Researcher: The target is a rhodanese domain-containing protein from a Marinimicrobia bacterium: MGNAQTMQKISFEDMQIAIKNKESYIIINTLPEGEQFCLIFNSIHCSREEALINNHIRGTKQVKIIVYGRNSNDEKIYKKYQQLMQLGFLNVYVYMGGLFEWLLLQDIYGFDEFPTTQKQLDFLKYKPPQRLNVSLLEY

The starting design is a 65-residue minibinder: QLFYDIEQLYQAFYDLMANFSDEEIERRYEAEVEEMAAGMSPPDRRLFRKMGRRLFEAMMRYRRQ

Computed backbone of the complex, before any changes:
């Protein structure tokens, strides 16, 4: 797993397929424990992650795991990906767009196409962090 | 790749907000959307424009409140 390794990134279309095939995928998130009220449909609550992953550590580690977070700047996505790779899982994917992209697409195409466990109409809640250029201009 | 481009639009909005009036922000934002979309396939370009418009509208509502 040297420096040539990159995270296996998937699209929102791949995510739509995965949520329809819940028996084939484990979908986990990197959101804080206090922010689990709105999750991509069929992804697991963070409280269930450890037990579920531990059930597969002793097997072939062939289960397909998808990791997502708030947005593509969520540093916990990379940390979680690395942890799963270090445990020997063979099929680990990252949905980089996260809830920010998913909820923006839900706003355009509707809840049925981009389902979540709860409705959260304010997709800006999951926006990426502000970069320093605005702060410099306001100096 | 879509997530990267949408997040760049988010940042572009803040750059424009610091330097321009609301009317000029919209014009320049739409120009940025078209510039970024020029390298995309037709279906990606159409989706990107839709997402760019919804993002802009949400950010303007937030700013004006």

Where does it sit?

Modeller: Binder helix 1 lies against target F12, F100 and the loops around S72 and P128. Helix 3 covers a largely hydrophobic target surface including L104, L105, I108, F123 and L124. Every structure and binding effect here is computed, not measured.

Researcher: How would you describe the impact of the binder swap Q11->P?

Modeller: Negative, the prediction says. Q11, in helix 1, hydrogen-bonds to the backbone of target R131, while proline makes no lasting contact. Lacking an amide hydrogen, proline may also distort the helix, which would fit the contacts lost at binder L2, F3 and E7.

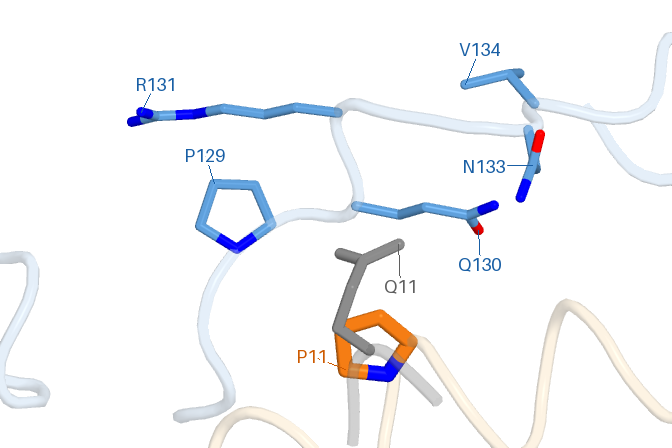
Q11->P near target Q130 and R131, with the old side chain gray, the new one orange and target residues blue. The close-ups each come from a single predicted structure, whose polar contacts are dashed; the description keeps to bonds found in a majority of the models.

Researcher: Does a design with F3->L, E7->Y and Y62->E bind more tightly or more loosely than the parent sequence?

Modeller: Far more loosely, as modelled. In helix 1, leucine loses F3's hold on target S72, M96, G97 and E101, and Y7 rests against target S72 and N73 without glutamate's hydrogen bonds. E62, in helix 3, sits closer against target L124. The helix 1 losses are the likely cause, though no swap is isolated.

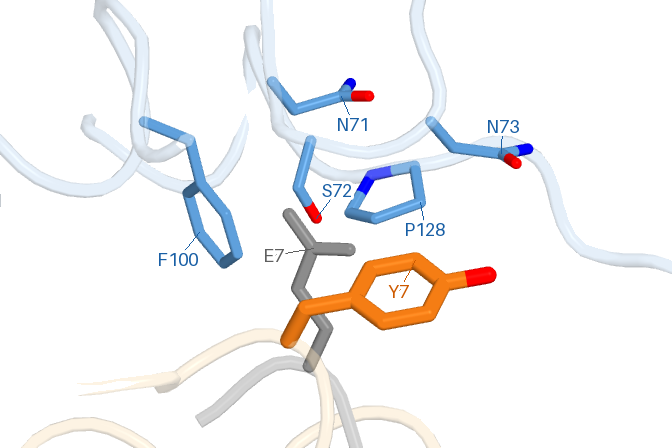
E7->Y beside target S72, N73 and P128.

Researcher: True or false: F3->Y weakens binding.

Modeller: False, it is predicted to strengthen it, and this becomes the parent sequence. Either ring lies against target S72, M96 and G97, with a backbone hydrogen bond to target E101. The hydroxyl may suit this partly polar spot, but the unchanged contacts don't explain the gain.

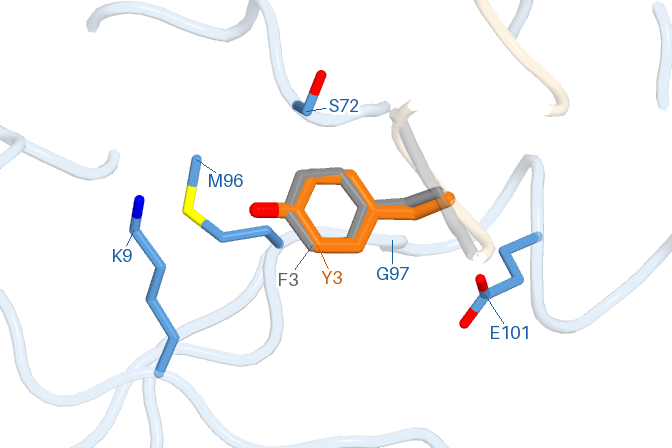
F3->Y among target S72, M96, G97 and E101.

Researcher: Would ordering P43->R with F56->M give me a better binder?

Modeller: Yes, a better one is expected, and both helix 3 swaps carry forward. P43 has no stable target contact, whereas arginine reaches target E13 to form a salt bridge. Position 56 stays off the interface with either side chain. The charge pair is a plausible reason, but M56 could contribute through the fold.

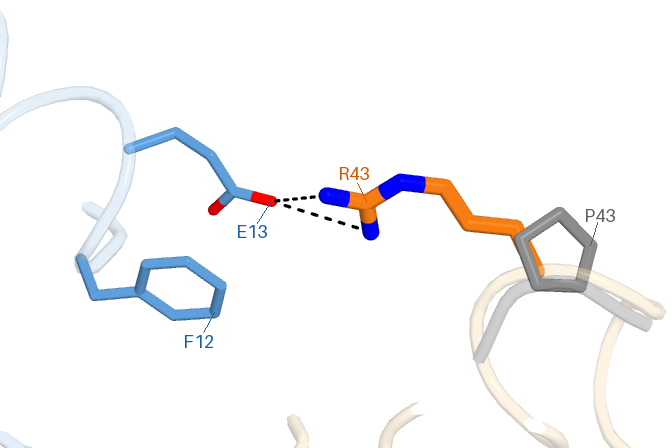
P43->R beside target F12 and E13.

Researcher: Y10->F, E35->R and Y62->E: good idea or bad idea for binding?

Modeller: Good idea; predicted affinity rises, and all three join the parent sequence. F10 gives up tyrosine's hydrogen bond to target K127, but stays against K127 and P128 and adds target F100. E62 keeps contact with target L124 and forms a salt bridge with K127, perhaps a better partner for that lysine. Position 35, in helix 2, remains off the interface. The credit can't be divided.

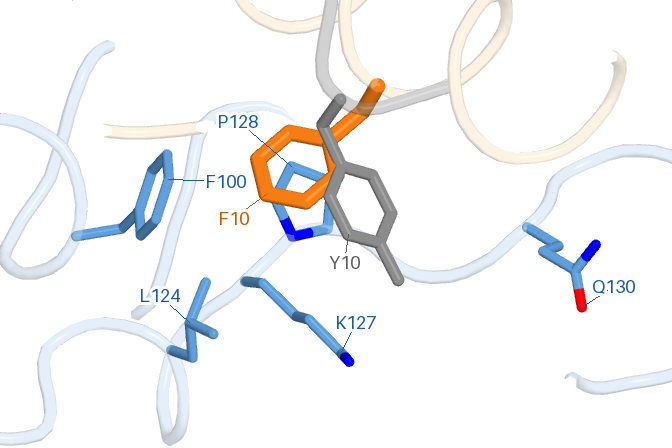
Y10->F near target F100, K127 and P128.

Researcher: What impact does Y14->A have?

Modeller: Negative, by prediction. Y14, in helix 1, hydrogen-bonds to the backbone of target P128 and lies along P129 and Q130. Alanine keeps only the Q130 contact, presumably too short to reach the rest of that loop.

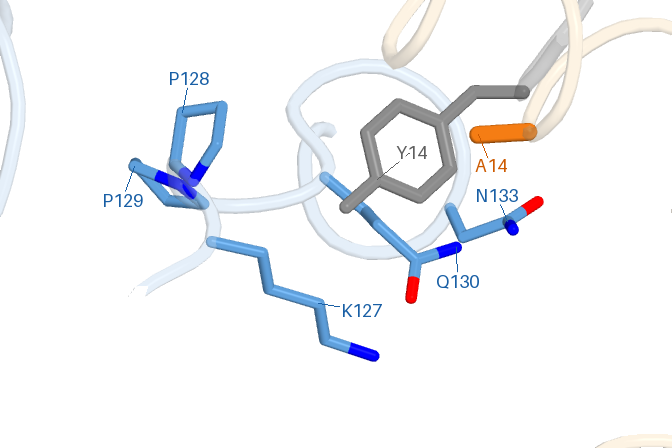
Y14->A beside target P128, P129 and Q130.

Researcher: With A58->H and Q65->W, is binding tighter or looser?

Modeller: Much looser, as computed. A58, in helix 3, nestles against target F123 and L124, while histidine retains only F123. Position 65, at the binder's tail, has no settled contact either way. Histidine may be too bulky and polar here, though tryptophan's share is unknown.

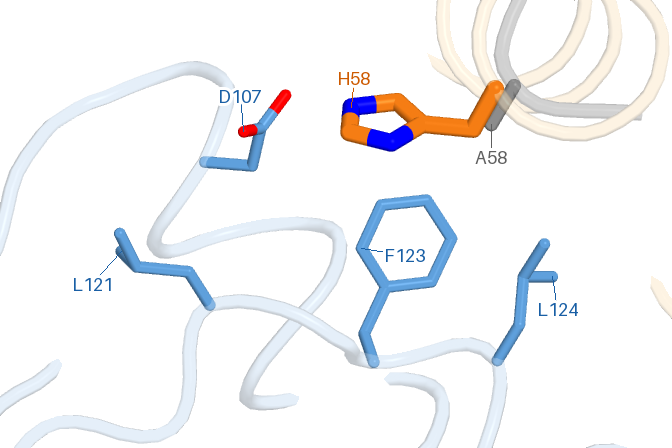
A58->H against target F123 and L124.

Researcher: True or false: Y3->L, F10->S and R54->Y make a weaker binder.

Modeller: True, a far weaker one is predicted. L3 still occupies its patch but lacks Y3's hydrogen bond to target K9. Serine only grazes target P128, where F10 covers F100, K127 and P128. In helix 3, Y54 loses arginine's salt bridge to target D107 and its contacts with L104 and F123. Lost packing and lost charge pairing could both matter.

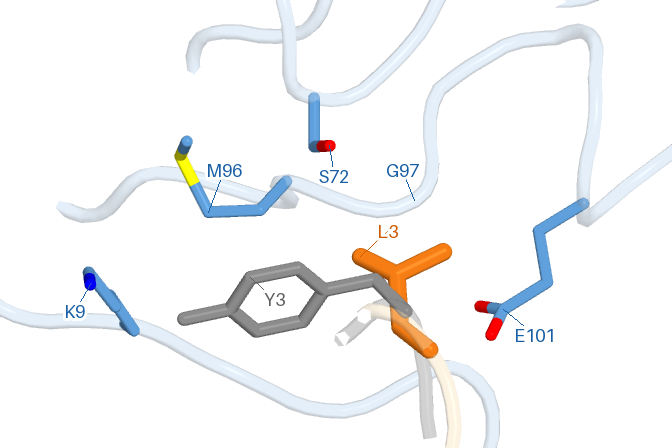
Y3->L among target K9, S72, M96 and E101.

Researcher: Would L2->F with Y14->F be a better binder to order?

Modeller: No, it is modelled as worse. L2, early in helix 1, touches target F12 and E101, but the larger ring merely brushes E101. F14 keeps target Q130, loses P129 and, lacking a hydroxyl, cannot bond to the P128 backbone. Either swap could be responsible.

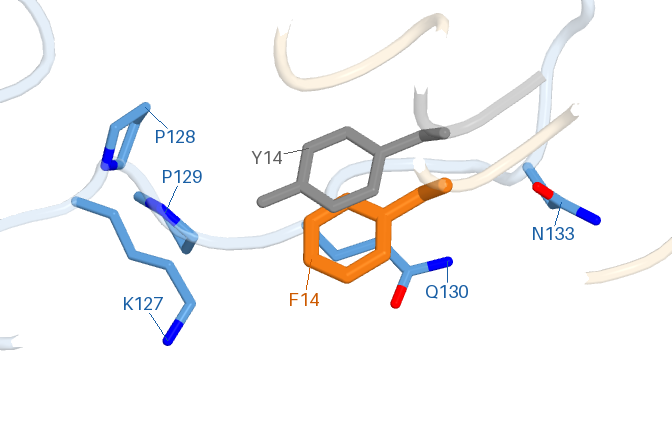
Y14->F beside target P128, P129 and Q130.

Researcher: Y14->R plus M51->D: good idea or bad?

Modeller: Bad idea; predicted binding drops sharply. The design has no reliable placement, so its new contacts are unknown. In the parent sequence, Y14 lies along the target's P128 loop and M51, in helix 3, meets target L104, L105 and I108. Burying aspartate's charge among those hydrocarbons is probably costly, though R14 may hurt too.

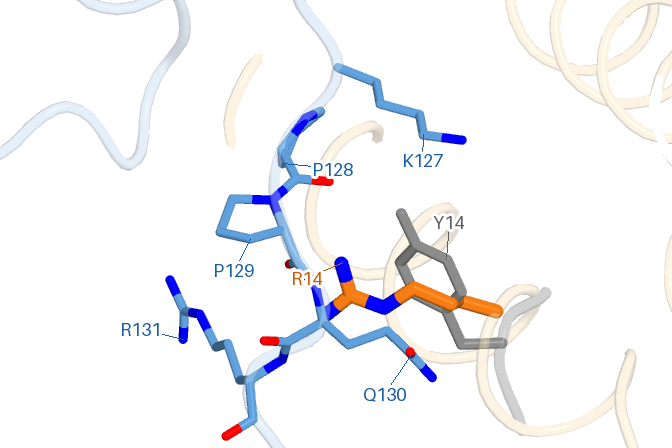
Y14->R near target P128 and Q130, with the variant laid onto the parent's pose.

Researcher: How would you describe the effect of E7->K, F10->Y and R63->N?

Modeller: Strongly negative in the prediction, with no trustworthy bound arrangement. In the parent sequence, E7 hydrogen-bonds to target S72 and pairs with target R131, which lysine might repel. F10 sits against target F100, K127 and P128, where earlier designs accommodate tyrosine, and R63, in helix 3, is off the interface. That makes K7 the main suspect.

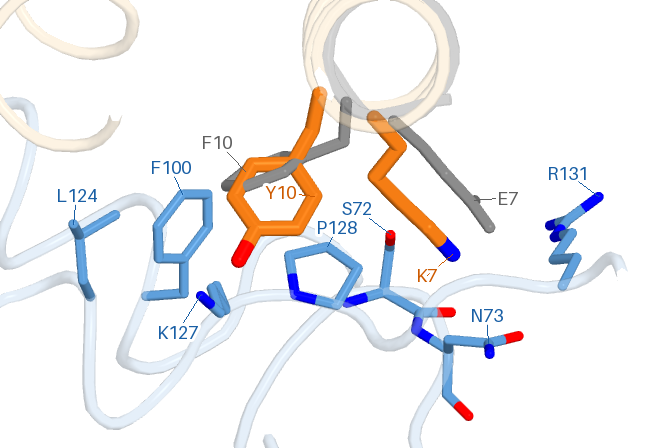
E7->K and F10->Y near target S72, K127 and R131, overlaid on the parent's pose.

Researcher: Does E7->K with A58->T bind more tightly or more loosely?

Modeller: It is expected to bind far more loosely, and again can't be placed with confidence. The shared K7 supports the charge argument. However, branched threonine could also crowd target F123 and L124 where alanine fits.

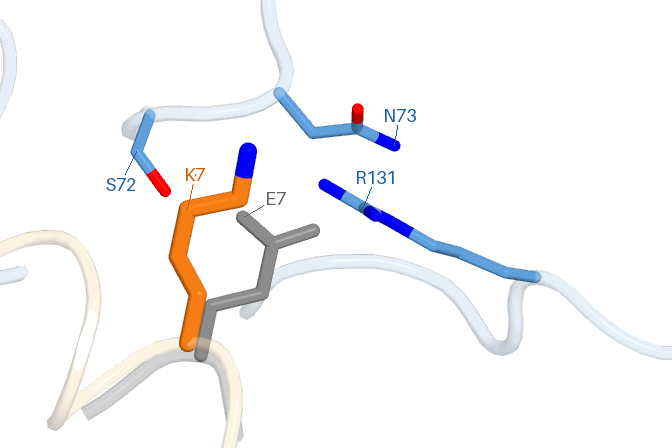
E7->K near target S72, N73 and R131, overlaid on the parent's pose.

Researcher: True or false: R54->Q with L55->M weakens binding.

Modeller: True, computed binding weakens. Q54 still touches target L104, D107 and I108, but loses F123 and trades the D107 salt bridge for a hydrogen bond. M55 settles against target F100, which leucine only skims. The lost charge may outweigh that closer fit, though the swaps aren't separated.

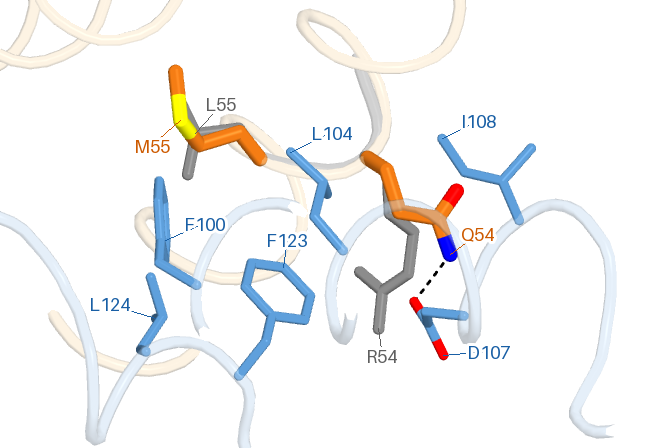
R54->Q and L55->M near target F100, D107 and I108.

Researcher: Would ordering Y14->A with A31->V improve on what I have?

Modeller: Yes, the prediction is a better binder, and it becomes the parent sequence. A14 again keeps only target Q130. Since Y14->A alone is worse on the same parent, V31 makes the difference, yet position 31, in helix 2, has no steady target contact before or after. Valine may adjust how the helices sit together, as binder I6 now meets target L104, but the contacts don't establish why it helps.

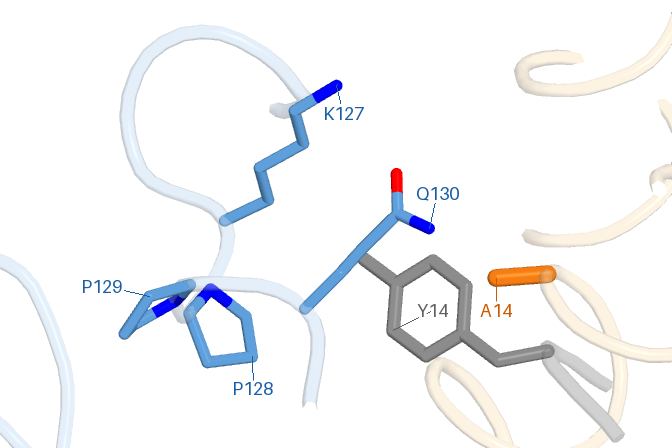
Y14->A alongside target K127, P128, P129 and Q130.

Researcher: F10->Y: good idea or bad idea?

Modeller: Neither, really. Predicted binding holds steady, and F10 stays. Both rings lie against target K127 and P128; tyrosine adds contact with F100 and L124 and hydrogen bonds to K127 and Q130. Those gains may only repay the cost of taking its hydroxyl out of water.

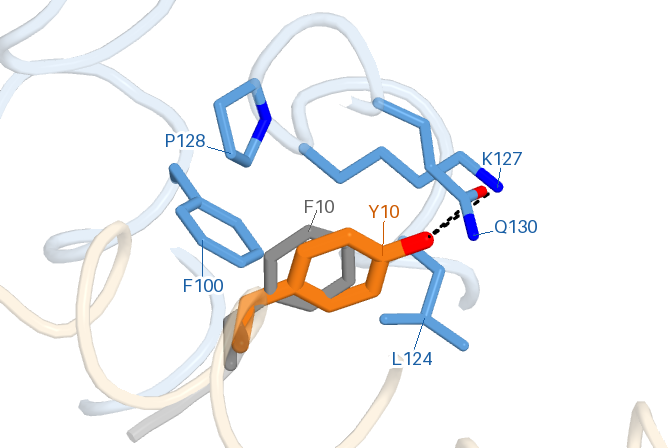
F10->Y among target F100, L124, K127 and Q130.

Researcher: What is the impact of A14->D with E62->N?

Modeller: Strongly negative, as modelled. D14 adds a hydrogen bond to target Q130, but binder F10 and Q11 stop leaning on that residue. N62 keeps target L124 and no longer sets a like charge near D122, but forfeits the K127 salt bridge. That bridge may matter most, although aspartate is also a poor helix former.

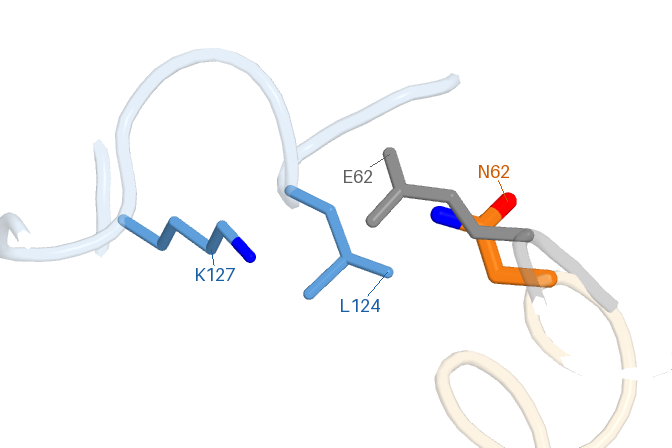
E62->N beside target L124 and K127.

Researcher: Is binding tighter or looser with E7->Q, Q11->M and K50->L?

Modeller: Much looser, by prediction. Q7 still hydrogen-bonds to target S72, but no longer to its backbone. M11 loses glutamine's bonds to the backbone of target P129 and R131, and makes only glancing contacts. In helix 3, L50 touches target I108 just as lysine does. The lost helix 1 hydrogen bonds seem the likeliest cause.

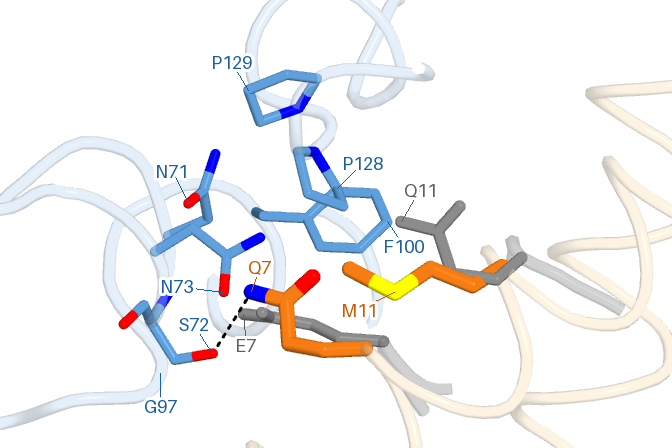
E7->Q and Q11->M near target S72, N73, P128 and P129.

Researcher: Which design is best overall?

Modeller: The one carrying F3->Y, Y10->F, Y14->A, A31->V, E35->R, P43->R, F56->M and Y62->E: QLYYDIEQLFQAFADLMANFSDEEIERRYEVEVERMAAGMSPRDRRLFRKMGRRLMEAMMRERRQ

It is predicted to be far better than the start, with a confidently modelled interface.

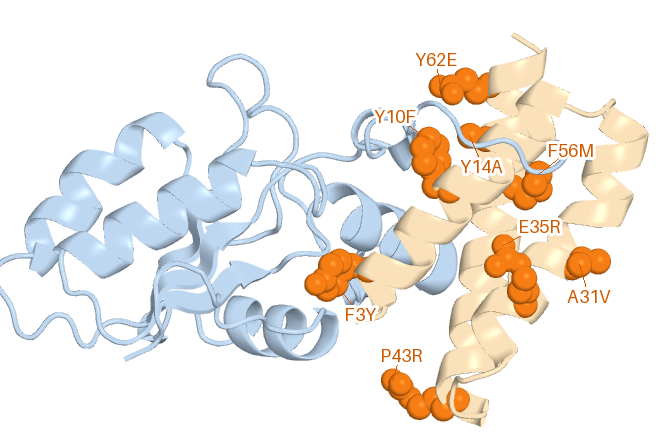
The final complex, with the target pale blue, the binder pale orange and side chains that differ from the start as orange spheres.

Researcher: What does this target want from a binder?

Modeller: On helix 1, the predictions favor tyrosine at 3 against target S72, M96 and G97, and either phenylalanine or tyrosine at 10 against target K127 and P128. Binder E7 and Q11 supply hydrogen bonds to the target's loop backbone. The hydrophobic surface is covered by binder L2, I6, L47, M51, L55, M59 and a small A58. Around it, complementary charges are favored: binder R43, R54 and E62 pair with target E13, D107 and K127, respectively.

They disfavor proline at 11, and alanine at 14 unless V31 accompanies it. Designs also fare worse when they replace E7, put leucine at 3, serine at 10 or aspartate at 51, enlarge A58, or remove the charge at 54 or 62. Those warnings come from combined swaps, so each is less certain individually.